# Fitting a minibinder to a heterokaryon incompatibility domain

The site combines a β-strand edge, which offers backbone hydrogen bonds, with flanking helices and loops that mix hydrophobic and charged side chains. A binder must satisfy both without burying unpaired polar groups. The target is a heterokaryon incompatibility protein-domain-containing protein from the leotiomyceta fungi, possibly a single domain of it.

Target: MRLKIYYYLKINLVPIDEDEIRLLYLPRRSWKPFAGGIIQVKLFSVPLAEAKDYHYEAMSYTWRETSLQRSIAIWGRRHDISQSLHQLLHARRSFIHDRFLWIDQICINQENGEEVQSQIKKMRDIYIDAYRVVAWLDDNFDASMAARTIAEISNKFQL

Starting minibinder: MKKLSKEQFDAISEALKPEDVEFVKDGGTLTISQPLVKKVLEKLKDSPPFNEDFEQFMKDVIEVIVEILNK

Backbone model:
């Protein structure tokens, strides 16, 4: 596992094996007062057959902006990203849990058409094998209404 | 890009249970359990967009779940 993580970040143009996917490691938030700054992540490849053992979460969301206004560090190196992607990573970062994520815009080398085609064919398996799917919702989502609807569904299934 | 049919909408509505979803209001995220994802994909496996634009299909499924939760 460790030996592939570093080289993928340095040579994003090197294709992964046909049976592999990349996962993003998102470490938990630092609780130390002097550990502020840029979000640090790692990007590595694993065989698809082993990926579910990481309990990774598959992200689903619409990327609407194209400007690169924020930054993260991948293996300690700064990469400019959209504000939407930064907001997603910030929102998903836990104080308790390190997380493994699958995000198509990061985990697929978009400059490699052969890899893109291969990874598209795997998307059903990627979502099925995910520990859960996480949808990023815009500001119009009404959390109070959703909570009431969930309670109503629960009551319909009571004996 | 095709929207889900009423039949598909109803299938998702019948499969949805409170324990399958969690809203994290501070982050604006909805989590969807693996058992629900599997159940929905099995019920909808014969749907036209399944094999050609799976990413958009998942977005459409998620929009239906959000619609159900917002009623």

All structures and binding outcomes here are computed, not measured. Each design is compared with the template, the best binder so far. Residues numbered up to 71 are the binder's, and all higher numbers are the target's.

## L30R and V37L

Leu30, in the binder's second strand, pairs its backbone with Ala135 and rests against Leu137. Val37, in the second helix, touches Val133. With both replaced, the binder is predicted to fall far short of the template. No reliable complex emerges, possibly because arginine brings charge into a hydrophobic spot.

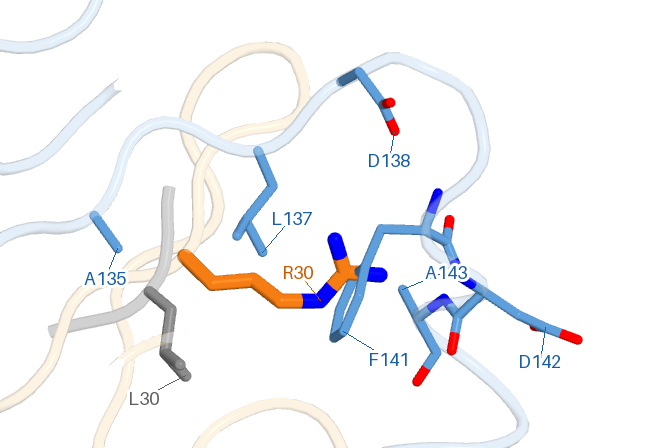
L30R near Ala135, Leu137 and Phe141, overlaid on the earlier pose, with the old side chain gray, the new one orange and target residues blue. In every panel, a dashed line is a polar contact in that particular model; the text counts only contacts that most of the models share.

## L30E and F50Q

Leu30 now becomes acidic, and loop residue Phe50, which has no steady target contact, becomes polar. According to the prediction, this variant binds far worse. Its placement is uncertain. Either charge may be unwelcome beside Leu137, though losing Phe50 could also matter.

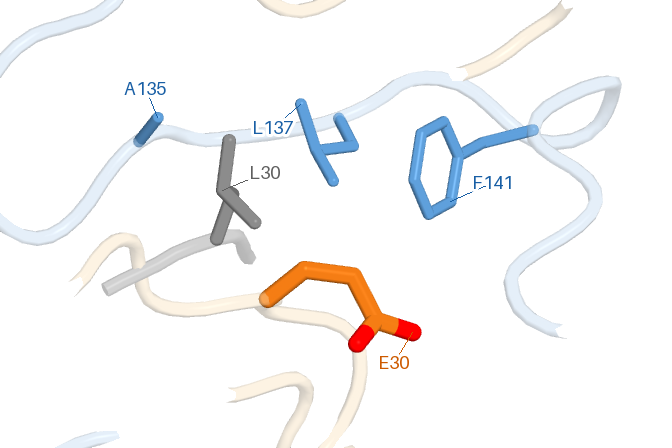
L30E with Ala135, Leu137 and Phe141.

## D26N and G28K

Both positions lie in the loop before the second strand. Asp26 makes no steady contact, while Gly28 hydrogen-bonds to the Leu137 backbone. Carrying these replacements, the binder is predicted to be stronger, and it becomes the template.

Lys28 keeps the backbone bond, lies against Trp136 and forms a salt bridge with Asp139. Lysine's hydrocarbon stem and charged tip plausibly suit this aromatic and acidic pair. Asn26 makes no lasting contact, but removing its charge may contribute.

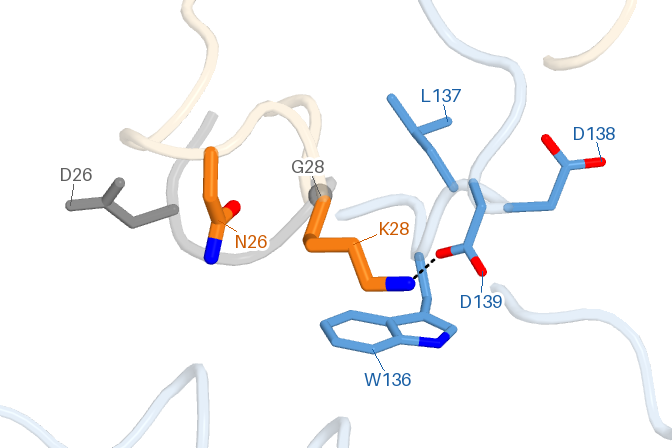
G28K and D26N with Trp136, Leu137, Asp138 and Asp139.

## L16W and T29M

Loop residue Leu16 touches Ile153 in the starting complex, and strand residue Thr29 touches Val134 and Trp136. The computed call is that binding is sharply down. Trp16 adds Ile150 and Met29 reaches Ala91 and Arg92, but Pro18 loses Ile150, Phe23 loses Ala143, and Leu69 loses its backbone bond to Ala146. The added bulk may unseat neighboring contacts.

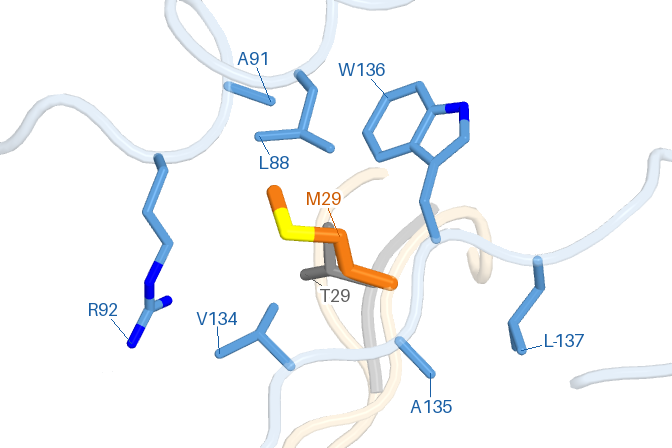
T29M with Ala91, Arg92, Val134 and Trp136.

## P18A and K71Q

Pro18, in a loop, meets Ile150 and Ser154, while the terminal Lys71 grazes Met145 and Thr149. With these replacements, the modelled binder underperforms the template. The pose shifts, neither new residue holds a contact, and Val21 leaves Ile150. Proline's rigid ring may help seat this loop against the target helix.

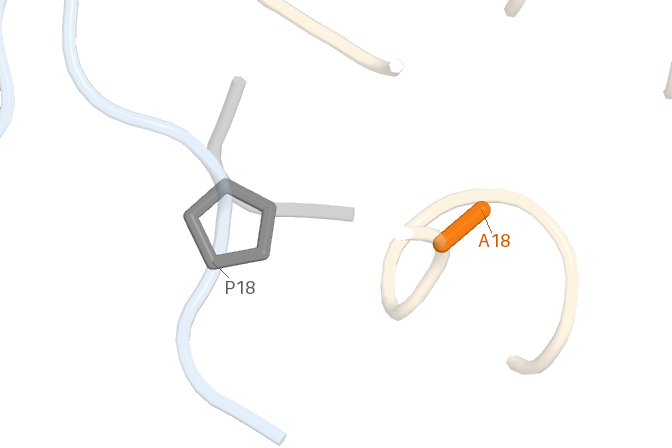
P18A, with the old binder overlaid on the new pose and no target residue near enough to draw.

## I68L and L69E

At the end of the third helix, Ile68 brushes Thr149. Leu69 nestles against Ala146 and Ile150 and makes hydrogen bonds through its backbone. The prediction has this variant binding far worse, without a dependable pose. A carboxylate is probably costly on so nonpolar a patch.

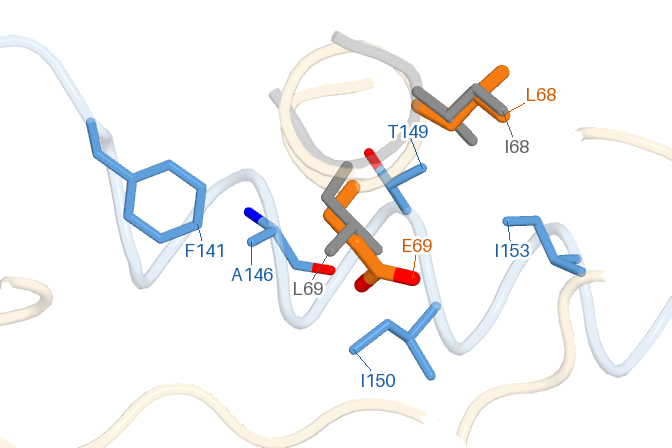
L69E and I68L near Ala146, Thr149 and Ile150, overlaid on the earlier pose.

## P18K and I32R

Pro18 touches Ile150 and Ser154, and Ile32 pairs its strand backbone with Val133. Carrying two new positive charges, the binder is expected to be much weaker. No trustworthy pose remains to show which replacement is responsible.

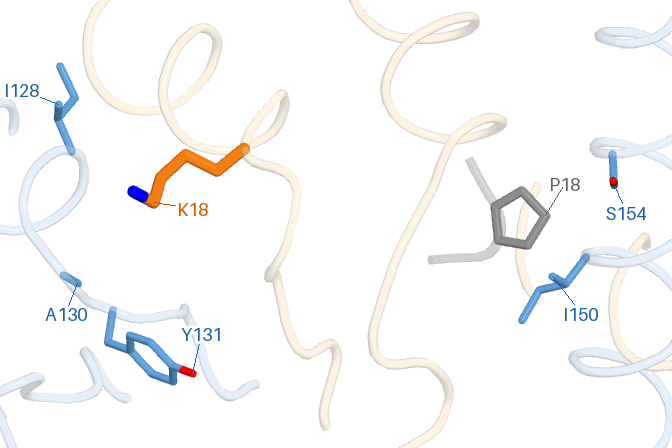
P18K, overlaid on the earlier pose, with target residues including Ile150 and Ser154.

## F23V and P35K

Phe23, in the first strand, contacts Ala143 and Ala147. Pro35, in the second helix, has no steady partner. Here the call is for a large rise in predicted binding, and this design becomes the template.

Val23 fits against Phe141, Ala143 and Ala146, and Val66 gains Leu137, although Thr29 and Pro18 give up some contacts. A compact side chain may let the hydrophobic surfaces settle together. Lys35 finds no partner, but an indirect contribution remains possible.

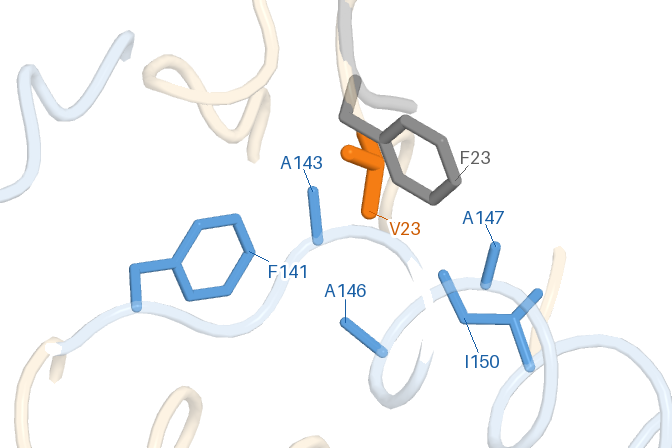
F23V with Phe141, Ala143, Ala146 and Ala147.

## P18R and L41G

Pro18 now rests on Ile153, Ser154 and Phe157, and Leu41, in the second helix, touches Ile128. With both replaced, the binder appears in the model to trail the template badly. Neither new residue engages the target, Val21 loses Ile150, and Asn70 slips from Phe141 and Asp142. Losing proline may loosen the loop, and glycine may destabilize the helix.

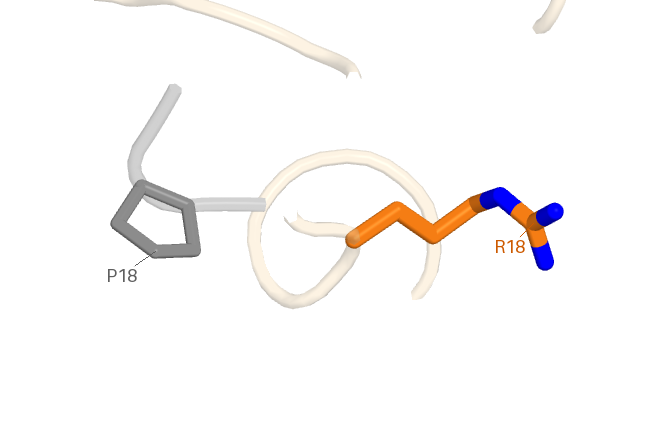
P18R, with the old binder overlaid on the new pose and no target residue within drawing range.

## G27N and L69Q

Loop residue Gly27 skims Phe141 and Ala143, while Leu69 covers Ala146, Thr149 and Ile150. According to the prediction, the variant binds much less well. Asn27 has no steady contact, Gln69 retains only Thr149, and Val23 loses Phe141. The amide seems a poor substitute for leucine's hydrophobic tip.

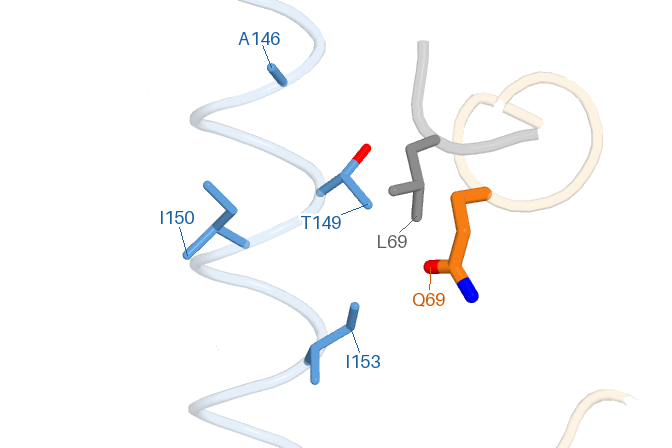
L69Q with Ala146, Thr149 and Ile150.

## K28G and Q34I

Lys28 engages Trp136, Leu137 and Asp139. Gln34, at the start of the second helix, hydrogen-bonds to the Ile128 backbone. Carrying these replacements, the binder is predicted to be weaker. Gly28 keeps only its backbone bond, and Ile34 trades a hydrogen bond for contact with Ile128, Ala130 and Arg132. The new packing apparently cannot repay the lost interactions.

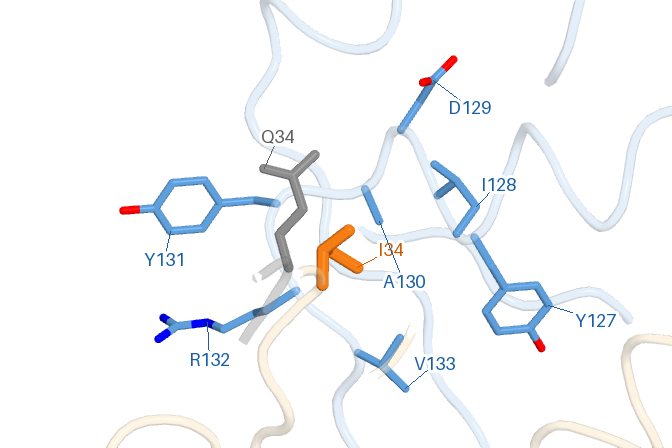
Q34I with Ile128, Ala130 and Arg132.

## K28F and I32L

Lys28 supplies the salt bridge to Asp139, and Ile32 pairs with Val133. The computed verdict is a steep drop in binding. Both backbone bonds survive and Leu32 adds side-chain contact with Val133, but Phe28 meets Trp136, Asp138 and Asp139 with no charge to offer. The missing salt bridge is a likely cause, and leucine may also suit the strand less than β-branched isoleucine.

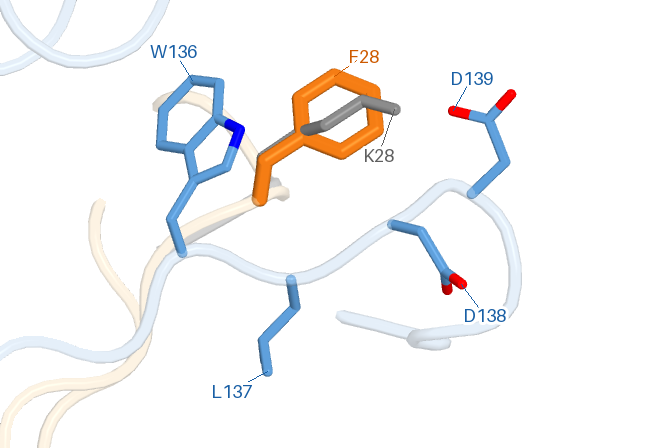
K28F with Trp136, Leu137, Asp138 and Asp139.

## S33D and L69I

Ser33, ending the second strand, lightly touches Arg132, and Leu69 sits on Ala146, Thr149 and Ile150. With these replacements, the binder is predicted to lag far behind the template. Ile69 keeps the same partners and Asp33 only grazes Tyr131 and Arg132, so their own contacts do not explain the result. Next door, Asn70 loses Asp142, which hints that β-branching disturbs the helix end.

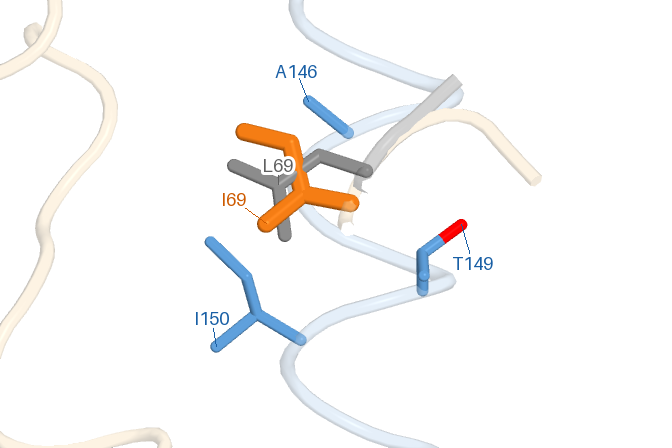
L69I with Ala146, Thr149 and Ile150.

## L30D and L69A

Leu30 pairs with Ala135, and Leu69 lies against the target helix at Ala146 and Ile150. The prediction puts this variant's binding far below the template's, with no credible pose. Aspartate favors strands poorly, and alanine is probably too short to cover the patch.

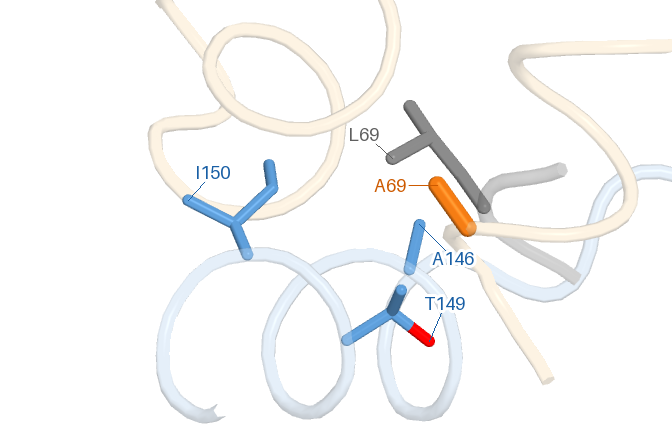
L69A near Ala146, Thr149 and Ile150, overlaid on the earlier pose.

## T31P and Q34I

Thr31 leans on Arg132 from the middle of the pairing strand, and Gln34 bonds to the Ile128 backbone. Carrying both replacements, the binder is expected to be far weaker. The complex is not reliably placed. Proline likely distorts the strand, compounding the loss of glutamine's amide.

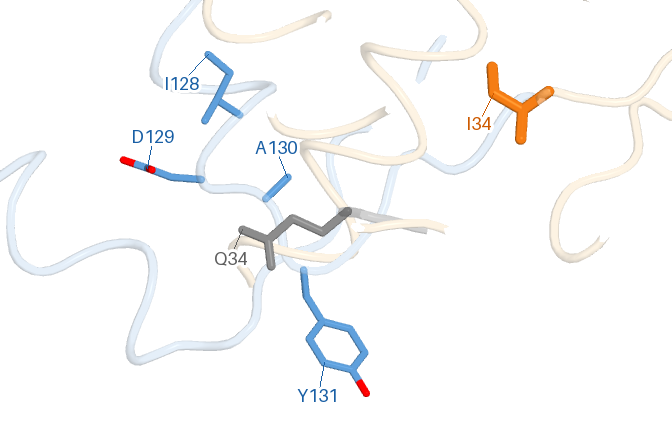
Q34I near Ile128, Ala130 and Tyr131, overlaid on the earlier pose.

## L30Y and L69N

Leu30, opposite Ala135, becomes aromatic, and Leu69, beside Ile150, becomes small and polar. The call is that modelled binding is far down, with no settled pose. Tyrosine may crowd the interface, while asparagine gives up hydrophobic coverage.

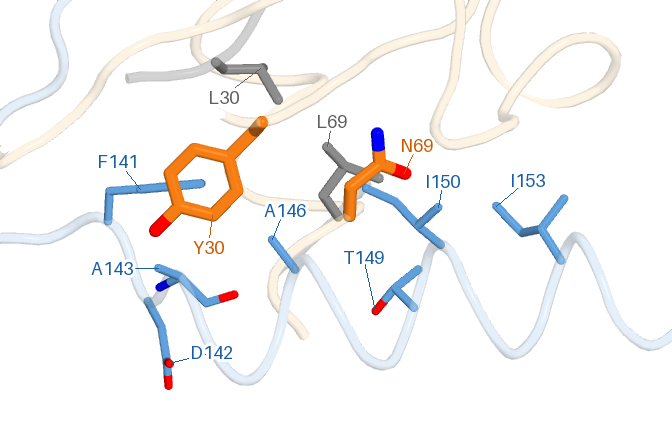
L69N and L30Y near Phe141, Ala146 and Ile150, overlaid on the earlier pose.

## Q34F and I62V

Gln34 hydrogen-bonds to Ile128, and Ile62 reaches Ala135 from the third helix. With both replaced, the binder is predicted to underperform by a wide margin. The pose is unresolved. Phenylalanine cannot supply the hydrogen bond, and valine may fall short of Ala135.

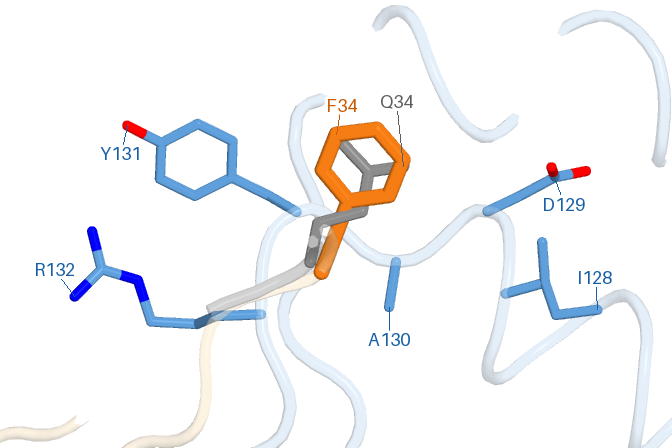
Q34F with Ile128, Ala130 and Arg132.

## L41A and K71Q

Leu41 contacts Ile128, and Lys71 brushes Met145 and Thr149. According to the prediction, this variant binds better, and it becomes the template.

Ala41 only grazes Ile128, and Gln71 stays peripheral. Meanwhile Val37 gains Ile128, Glu55 gains Tyr127, and Met58 gains Val133. Alanine may let the helices sit closer while preserving helical structure better than glycine. Both the earlier L41G and K71Q designs also replaced Pro18, so credit here cannot be divided.

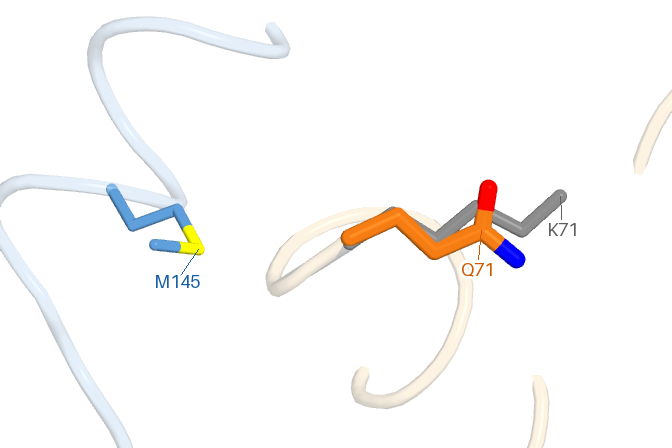
K71Q with Met145.

## The final design

This last design is the best overall and is predicted to bind far better than the start, with a confidently modelled interface. It carries F23V, D26N, G28K, P35K, L41A and K71Q.

Final sequence: MKKLSKEQFDAISEALKPEDVEVVKNGKTLTISQKLVKKVAEKLKDSPPFNEDFEQFMKDVIEVIVEILNQ

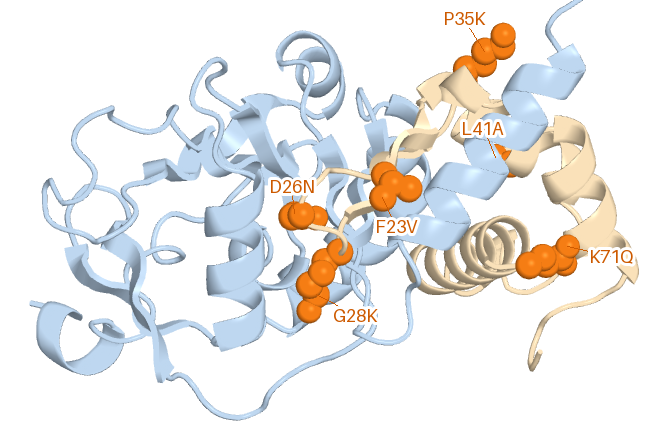
The final complex, with the target pale blue, the binder pale orange and side chains that differ from the start as orange spheres.

## What this target wants

The predictions favor an intact strand pairing, with binder positions 28, 30 and 32 bonded to Leu137, Ala135 and Val133. Lysine suits position 28, between Trp136 and Asp139, while Leu30 and Ile32 are best retained. Gln34 adds a hydrogen bond to Ile128.

On one flank, Pro18, Val21, a compact Val23 and Leu69 cover the target surface from Phe141 to Ser154. On the other, Val37, Phe54 and Met58 cluster around Tyr127 and Ile128, where a small alanine is accommodated at position 41. Ile62 and Val66 fill the space between, at Ala135 and Leu137.

Because replacements come in pairs, individual effects remain inferences. The predictions disfavor charge or aromatic bulk at 30, proline within the strand, nonpolar side chains at 34, and every tested departure from Pro18, Lys28 or Leu69. Extra contacts alone are a poor guide when they cost a salt bridge, a hydrogen bond or neighboring packing.